Biochemist: The target is phosphoribosyl-AMP cyclohydrolase: MVELNFEKSVDGLLPAVVQDYVSGEVLMLAYINKLSWEKTLETGQAHYWSRSRNSLWLKGESSGNVQVIHDILVDCDSDTVVFKVDQIGDAACHTGHRSCFFRRVHQGELVVEGKPLFDPAQVYGSK

The starting binder is a nanobody, numbered sequentially along its chain: QVQLQESGGGLVQPGGSLRLSCAASGTTLSRGWSGWYRQAPGKERELVASILGGGGTFYAESVEGRFTISRDNVKNTLYLQMNSLKPEDTAMYYCRDAYSNSWGQGTQVTVSS

Structural biologist: Every structure here is computed, and every effect comes from comparing predicted interfaces rather than from measurement.

Biochemist: How would you describe the impact of mutating the binder's Gly32 to Lys?

Structural biologist: Negligible, the prediction suggests. Gly32, in CDR1, only grazes target Val68, Ile69 and His70, and lysine finds no lasting partner. The binder gains a backbone hydrogen bond from Ala98 to target Gln45, but loses Arg31's salt bridge to target Asp86 and Trp33's backbone bond to target Ile69. The starting design remains the incumbent.

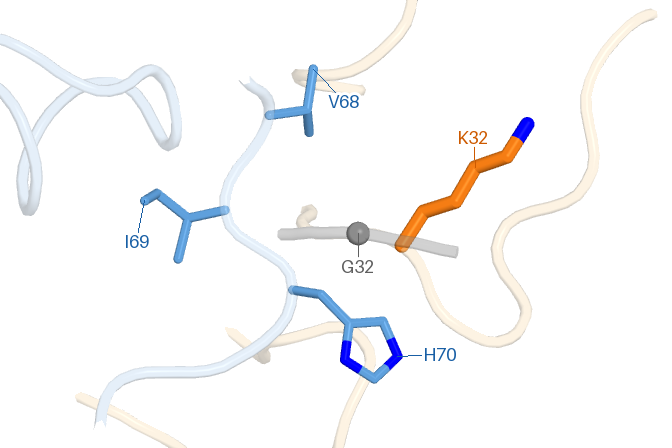
Gly32 to Lys near target Val68, Ile69 and His70, with the old side chain gray, the new one orange and target residues blue. These views use one predicted model apiece and draw its polar contacts as dashes; the discussion ignores those that don't recur across predictions.

Biochemist: Does combining Leu52 to Ile with Gly54 to Arg reduce binding?

Structural biologist: Yes, predicted binding drops sharply. In the incumbent's CDR2, Leu52 rests against target Asp71, while Gly54 hydrogen-bonds to target His70, backbone to backbone. The double mutant cannot be placed reliably, and I can't assign the damage to either mutation alone.

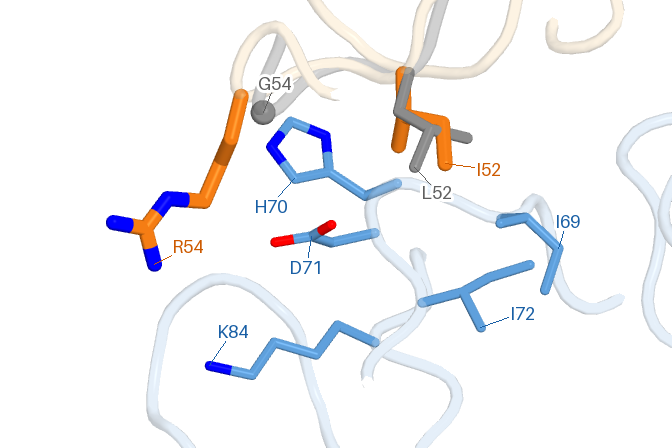
Leu52 to Ile and Gly54 to Arg, with target Ile69, His70, Asp71 and Ile72.

Biochemist: Is binding lower or higher after Gly54 to Tyr alone?

Structural biologist: Lower, by prediction. The design has no dependable binding arrangement. A large aromatic ring may be hard to accommodate where the binder's backbone approaches target His70.

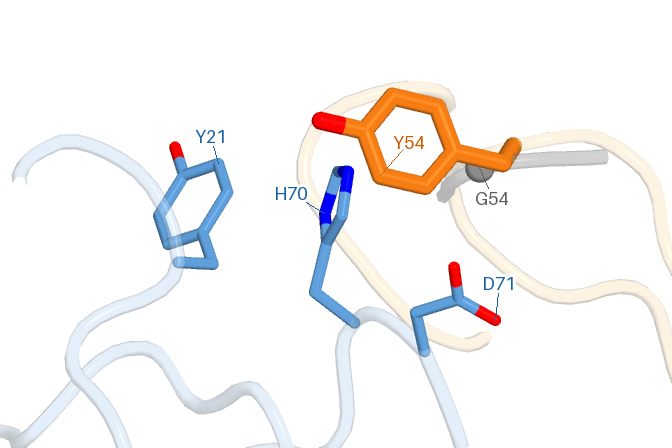
Gly54 to Tyr, with target Tyr21, His70 and Asp71.

Biochemist: Does Gly54 to Asn improve binding, or is it a liability?

Structural biologist: It's a predicted liability, so glycine stays. Asparagine is smaller than tyrosine and can both donate and accept hydrogen bonds, yet the placement is again uncertain. Polarity alone apparently isn't enough beside target His70.

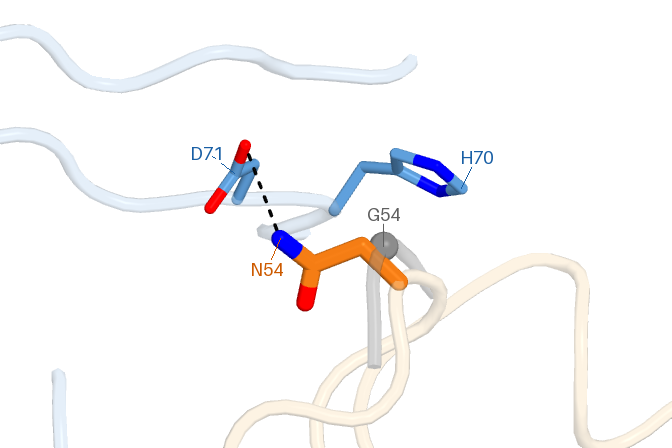
Gly54 to Asn, with target His70 and Asp71.

Biochemist: What impact does Phe58 to Ile have?

Structural biologist: Positive, according to the prediction, and this design becomes the incumbent. The CDR2 phenylalanine only brushes target Val2, and isoleucine is just as lightly in touch with target Leu41. The side chain gets smaller and stays hydrophobic, but such faint contacts don't explain the gain.

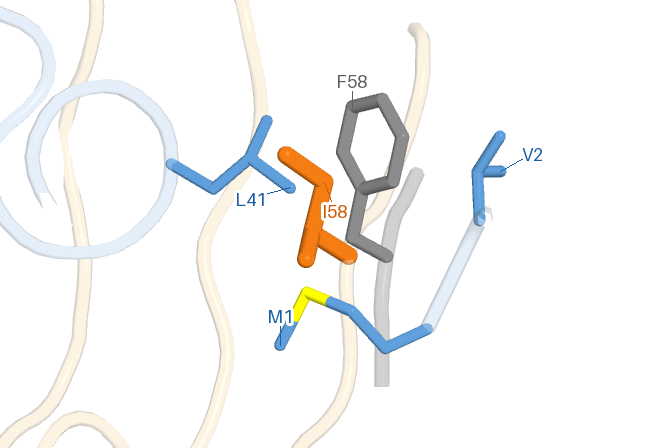
Phe58 to Ile, with target Met1, Val2 and Leu41.

Biochemist: With Ile58 in place, does Gly53 to Asn reduce binding?

Structural biologist: Yes, the expected loss is large. Binder Gly53 also makes a backbone hydrogen bond with target His70, and the mutant has no trustworthy fit. Glycine allows close approaches and backbone angles that other residues resist, and this loop may need either.

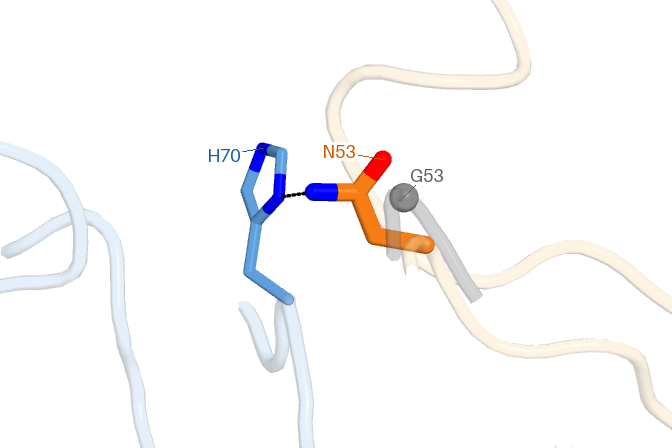
Gly53 to Asn, with target His70.

Biochemist: Is binding lower or higher after Gly54 to Thr?

Structural biologist: Much lower, as modelled, with no clear docking geometry. Threonine branches right next to the backbone, which might disturb the loop shape that lets binder Gly54 bond to target His70.

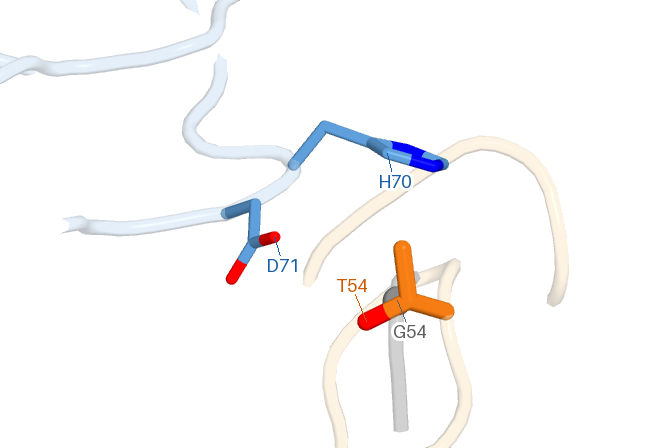
Gly54 to Thr, with target His70 and Asp71.

Biochemist: Do Gly54 to Ser and Tyr99 to Arg together improve binding, or are they a liability?

Structural biologist: They improve predicted binding, and both enter the incumbent. Ser54 keeps the backbone bond to target His70, adds hydrogen bonds to that residue's backbone and to target Asp71, and nestles against Asp71. Its small, unbranched side chain seems to fit where larger ones don't.

In CDR3, Tyr99 lies against target Asp86 and Ile88. Arg99 instead forms a salt bridge with Asp86 while touching target Val68 and Ile88, as suits a long hydrocarbon stem with a positive tip. Either mutation, or both, could account for the gain.

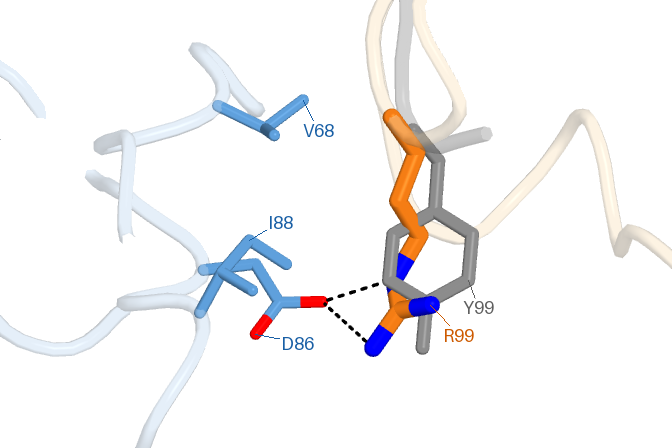
Tyr99 to Arg, with target Val68, Asp86 and Ile88.

Biochemist: How would you describe the impact of Gly53 to Asn on this new incumbent?

Structural biologist: Strongly negative, the prediction says. Gly53 still bonds to the backbone of target His70, and with asparagine the complex is again unresolved. Having serine next door doesn't appear to relax the preference for glycine.

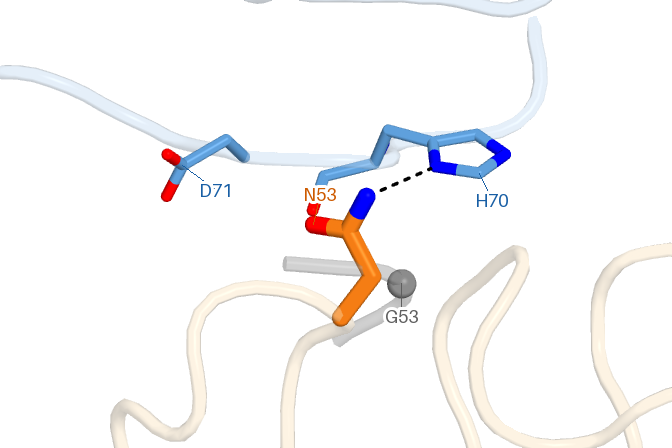
Gly53 to Asn, with target His70 and Asp71.

Biochemist: Does Gly53 to Ala together with Ser54 to Tyr reduce binding?

Structural biologist: Yes, computed binding falls steeply, and no credible placement emerges. The pair adds bulk at both residues that bond to target His70 and removes the serine hydroxyl that reaches target Asp71. Both mutations may contribute.

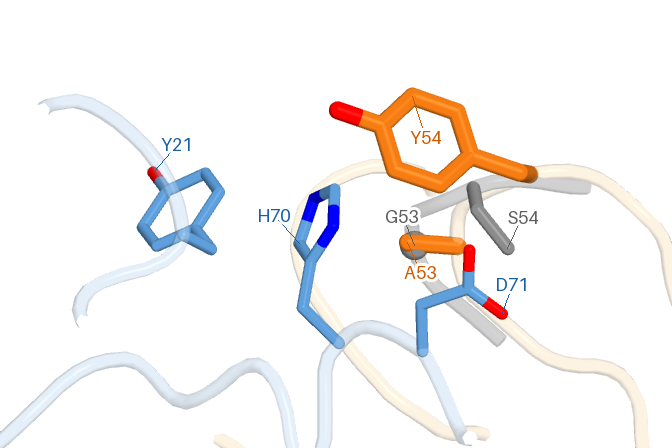
Gly53 to Ala and Ser54 to Tyr, with target Tyr21, His70 and Asp71.

Biochemist: Is binding lower or higher after Ser54 to Asp?

Structural biologist: It's predicted to be lower. Aspartate still touches target Asp71, but serine's hydrogen bonds to it and to target His70 are gone. Two negative charges now sit close together, so repulsion probably adds to the cost.

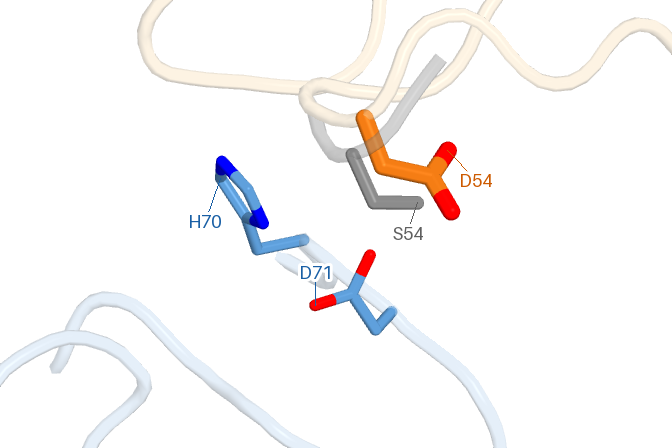
Ser54 to Asp, with target His70 and Asp71.

Biochemist: Is Leu52 to Val an improvement or a liability?

Structural biologist: A liability, as modelled. In this incumbent, Leu52 lies across target Ile69, His70 and Asp71, whereas valine reaches only His70. Both are hydrophobic, so leucine's extra length is probably what matters. Leucine stays.

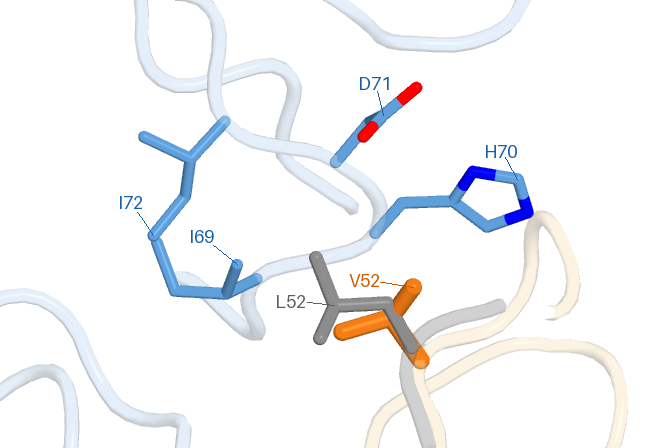
Leu52 to Val, with target Ile69, His70, Asp71 and Ile72.

Biochemist: What is the impact of Gly32 to Val combined with Ala98 to Arg?

Structural biologist: A large predicted loss. Gly32 skims target Val68, Ile69 and His70, while Ala98, in CDR3, sits against target Gly44 and makes a backbone hydrogen bond to target Gln45. Enlarging two small residues could crowd the interface, but the mutant's position is uncertain and their effects can't be separated.

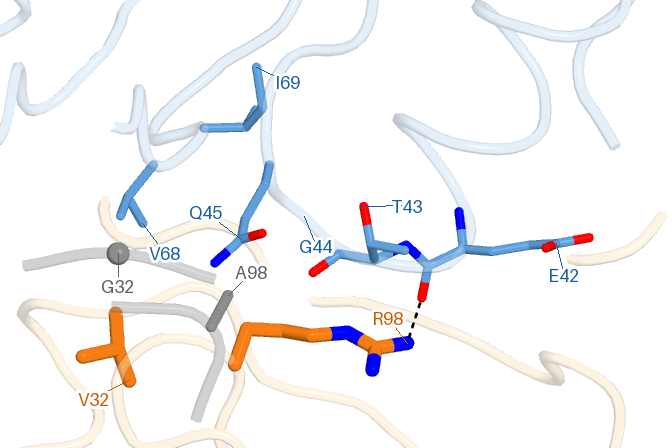
Gly32 to Val and Ala98 to Arg, with target Glu42 through Gln45, Val68 and Ile69.

Biochemist: Does Trp33 to Tyr reduce binding?

Structural biologist: No, it increases predicted binding, and Tyr33 joins the incumbent. The CDR1 tryptophan contacts target Glu42, Thr43, Gly44 and Ile69, with a backbone bond to Ile69. Tyrosine gives up Ile69, lies against target Leu41, Thr43 and Gly44, and hydrogen-bonds to the backbone of Leu41 and Glu42. A ring tipped with a hydroxyl seems well matched to that stretch of backbone. Elsewhere, binder Ile58 picks up target Met1, and binder Leu52 loses its contact with target His70.

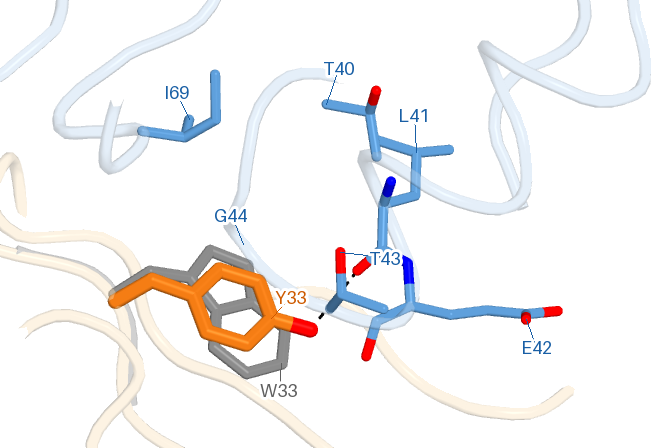
Trp33 to Tyr, with target Thr40 through Gly44 and Ile69.

Biochemist: Is binding lower or higher after Ala98 to Glu?

Structural biologist: Far lower, by prediction. Alanine fits against target Gly44 and keeps its backbone bond to target Gln45, while the glutamate design has no reliable orientation. The earlier design containing Arg98 also fares badly, which suggests a problem of size more than charge, though that design also changes Gly32.

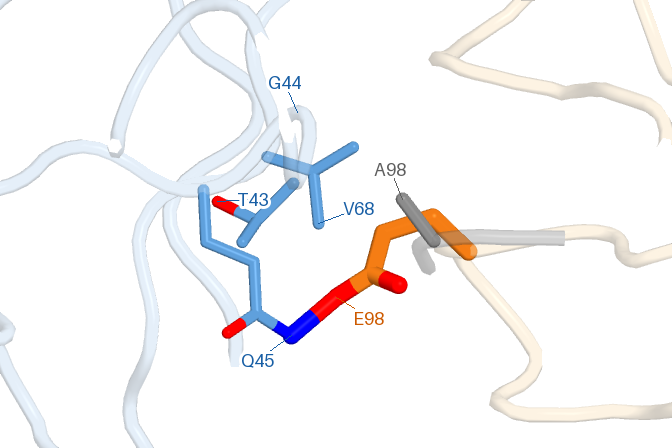
Ala98 to Glu, with target Thr43, Gly44, Gln45 and Val68.

Biochemist: Does Gly53 to Ala on its own improve binding, or is it a liability?

Structural biologist: It's an expected liability. Alanine touches target His70 but loses glycine's backbone hydrogen bond to it, and binder Arg31 loses its salt bridge to target Asp86. Even a methyl group seems enough to disturb the fit.

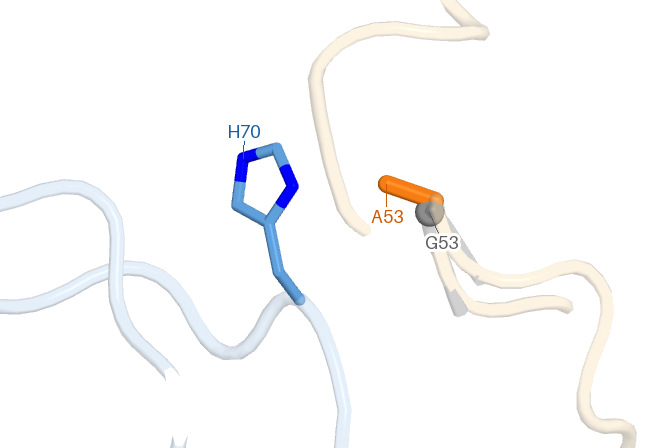
Gly53 to Ala, with target His70.

Biochemist: Which design is best overall?

Structural biologist: The one carrying Trp33 to Tyr, Gly54 to Ser, Phe58 to Ile and Tyr99 to Arg. Its interface is confidently modelled, and its predicted binding is far better than the starting design's.

Its sequence is: QVQLQESGGGLVQPGGSLRLSCAASGTTLSRGYSGWYRQAPGKERELVASILGSGGTIYAESVEGRFTISRDNVKNTLYLQMNSLKPEDTAMYYCRDARSNSWGQGTQVTVSS

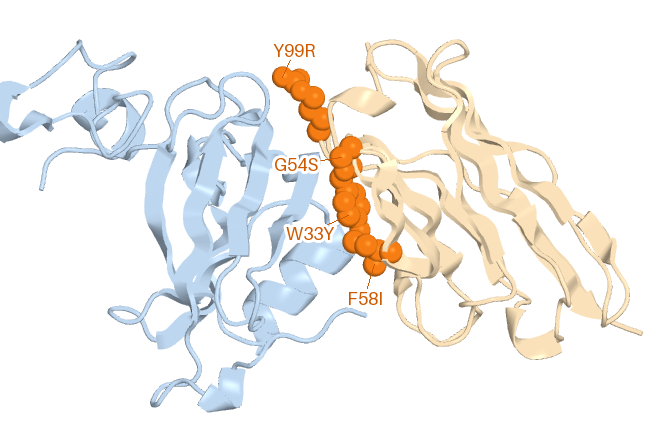
The whole final complex, with the target pale blue, the binder pale orange and the side chains that differ from the start as orange spheres.

Biochemist: So what does this target want from a binder?

Structural biologist: The predictions favor a CDR2 that lies close along the target strand bearing His70 and Asp71. That means leucine at binder position 52 for reach, glycine at 53 for the backbone bond, and a small hydrogen-bonding serine at 54.

They also favor tyrosine at 33, which joins binder Tyr37 and Arg96 in bonding to the target's helical backbone from Leu41 to Thr43. Binder Ile58 adds hydrophobic contact with target Met1 and Leu41, and the small Ala98 fits against target Gly44. Binder Arg31 and Arg99 supply positive charge for target Asp86, although Arg99's benefit is seen only alongside Ser54.

They disfavor adding a side chain at 53, going larger than serine or adding negative charge at 54, shortening Leu52, and putting a long charged residue at 98.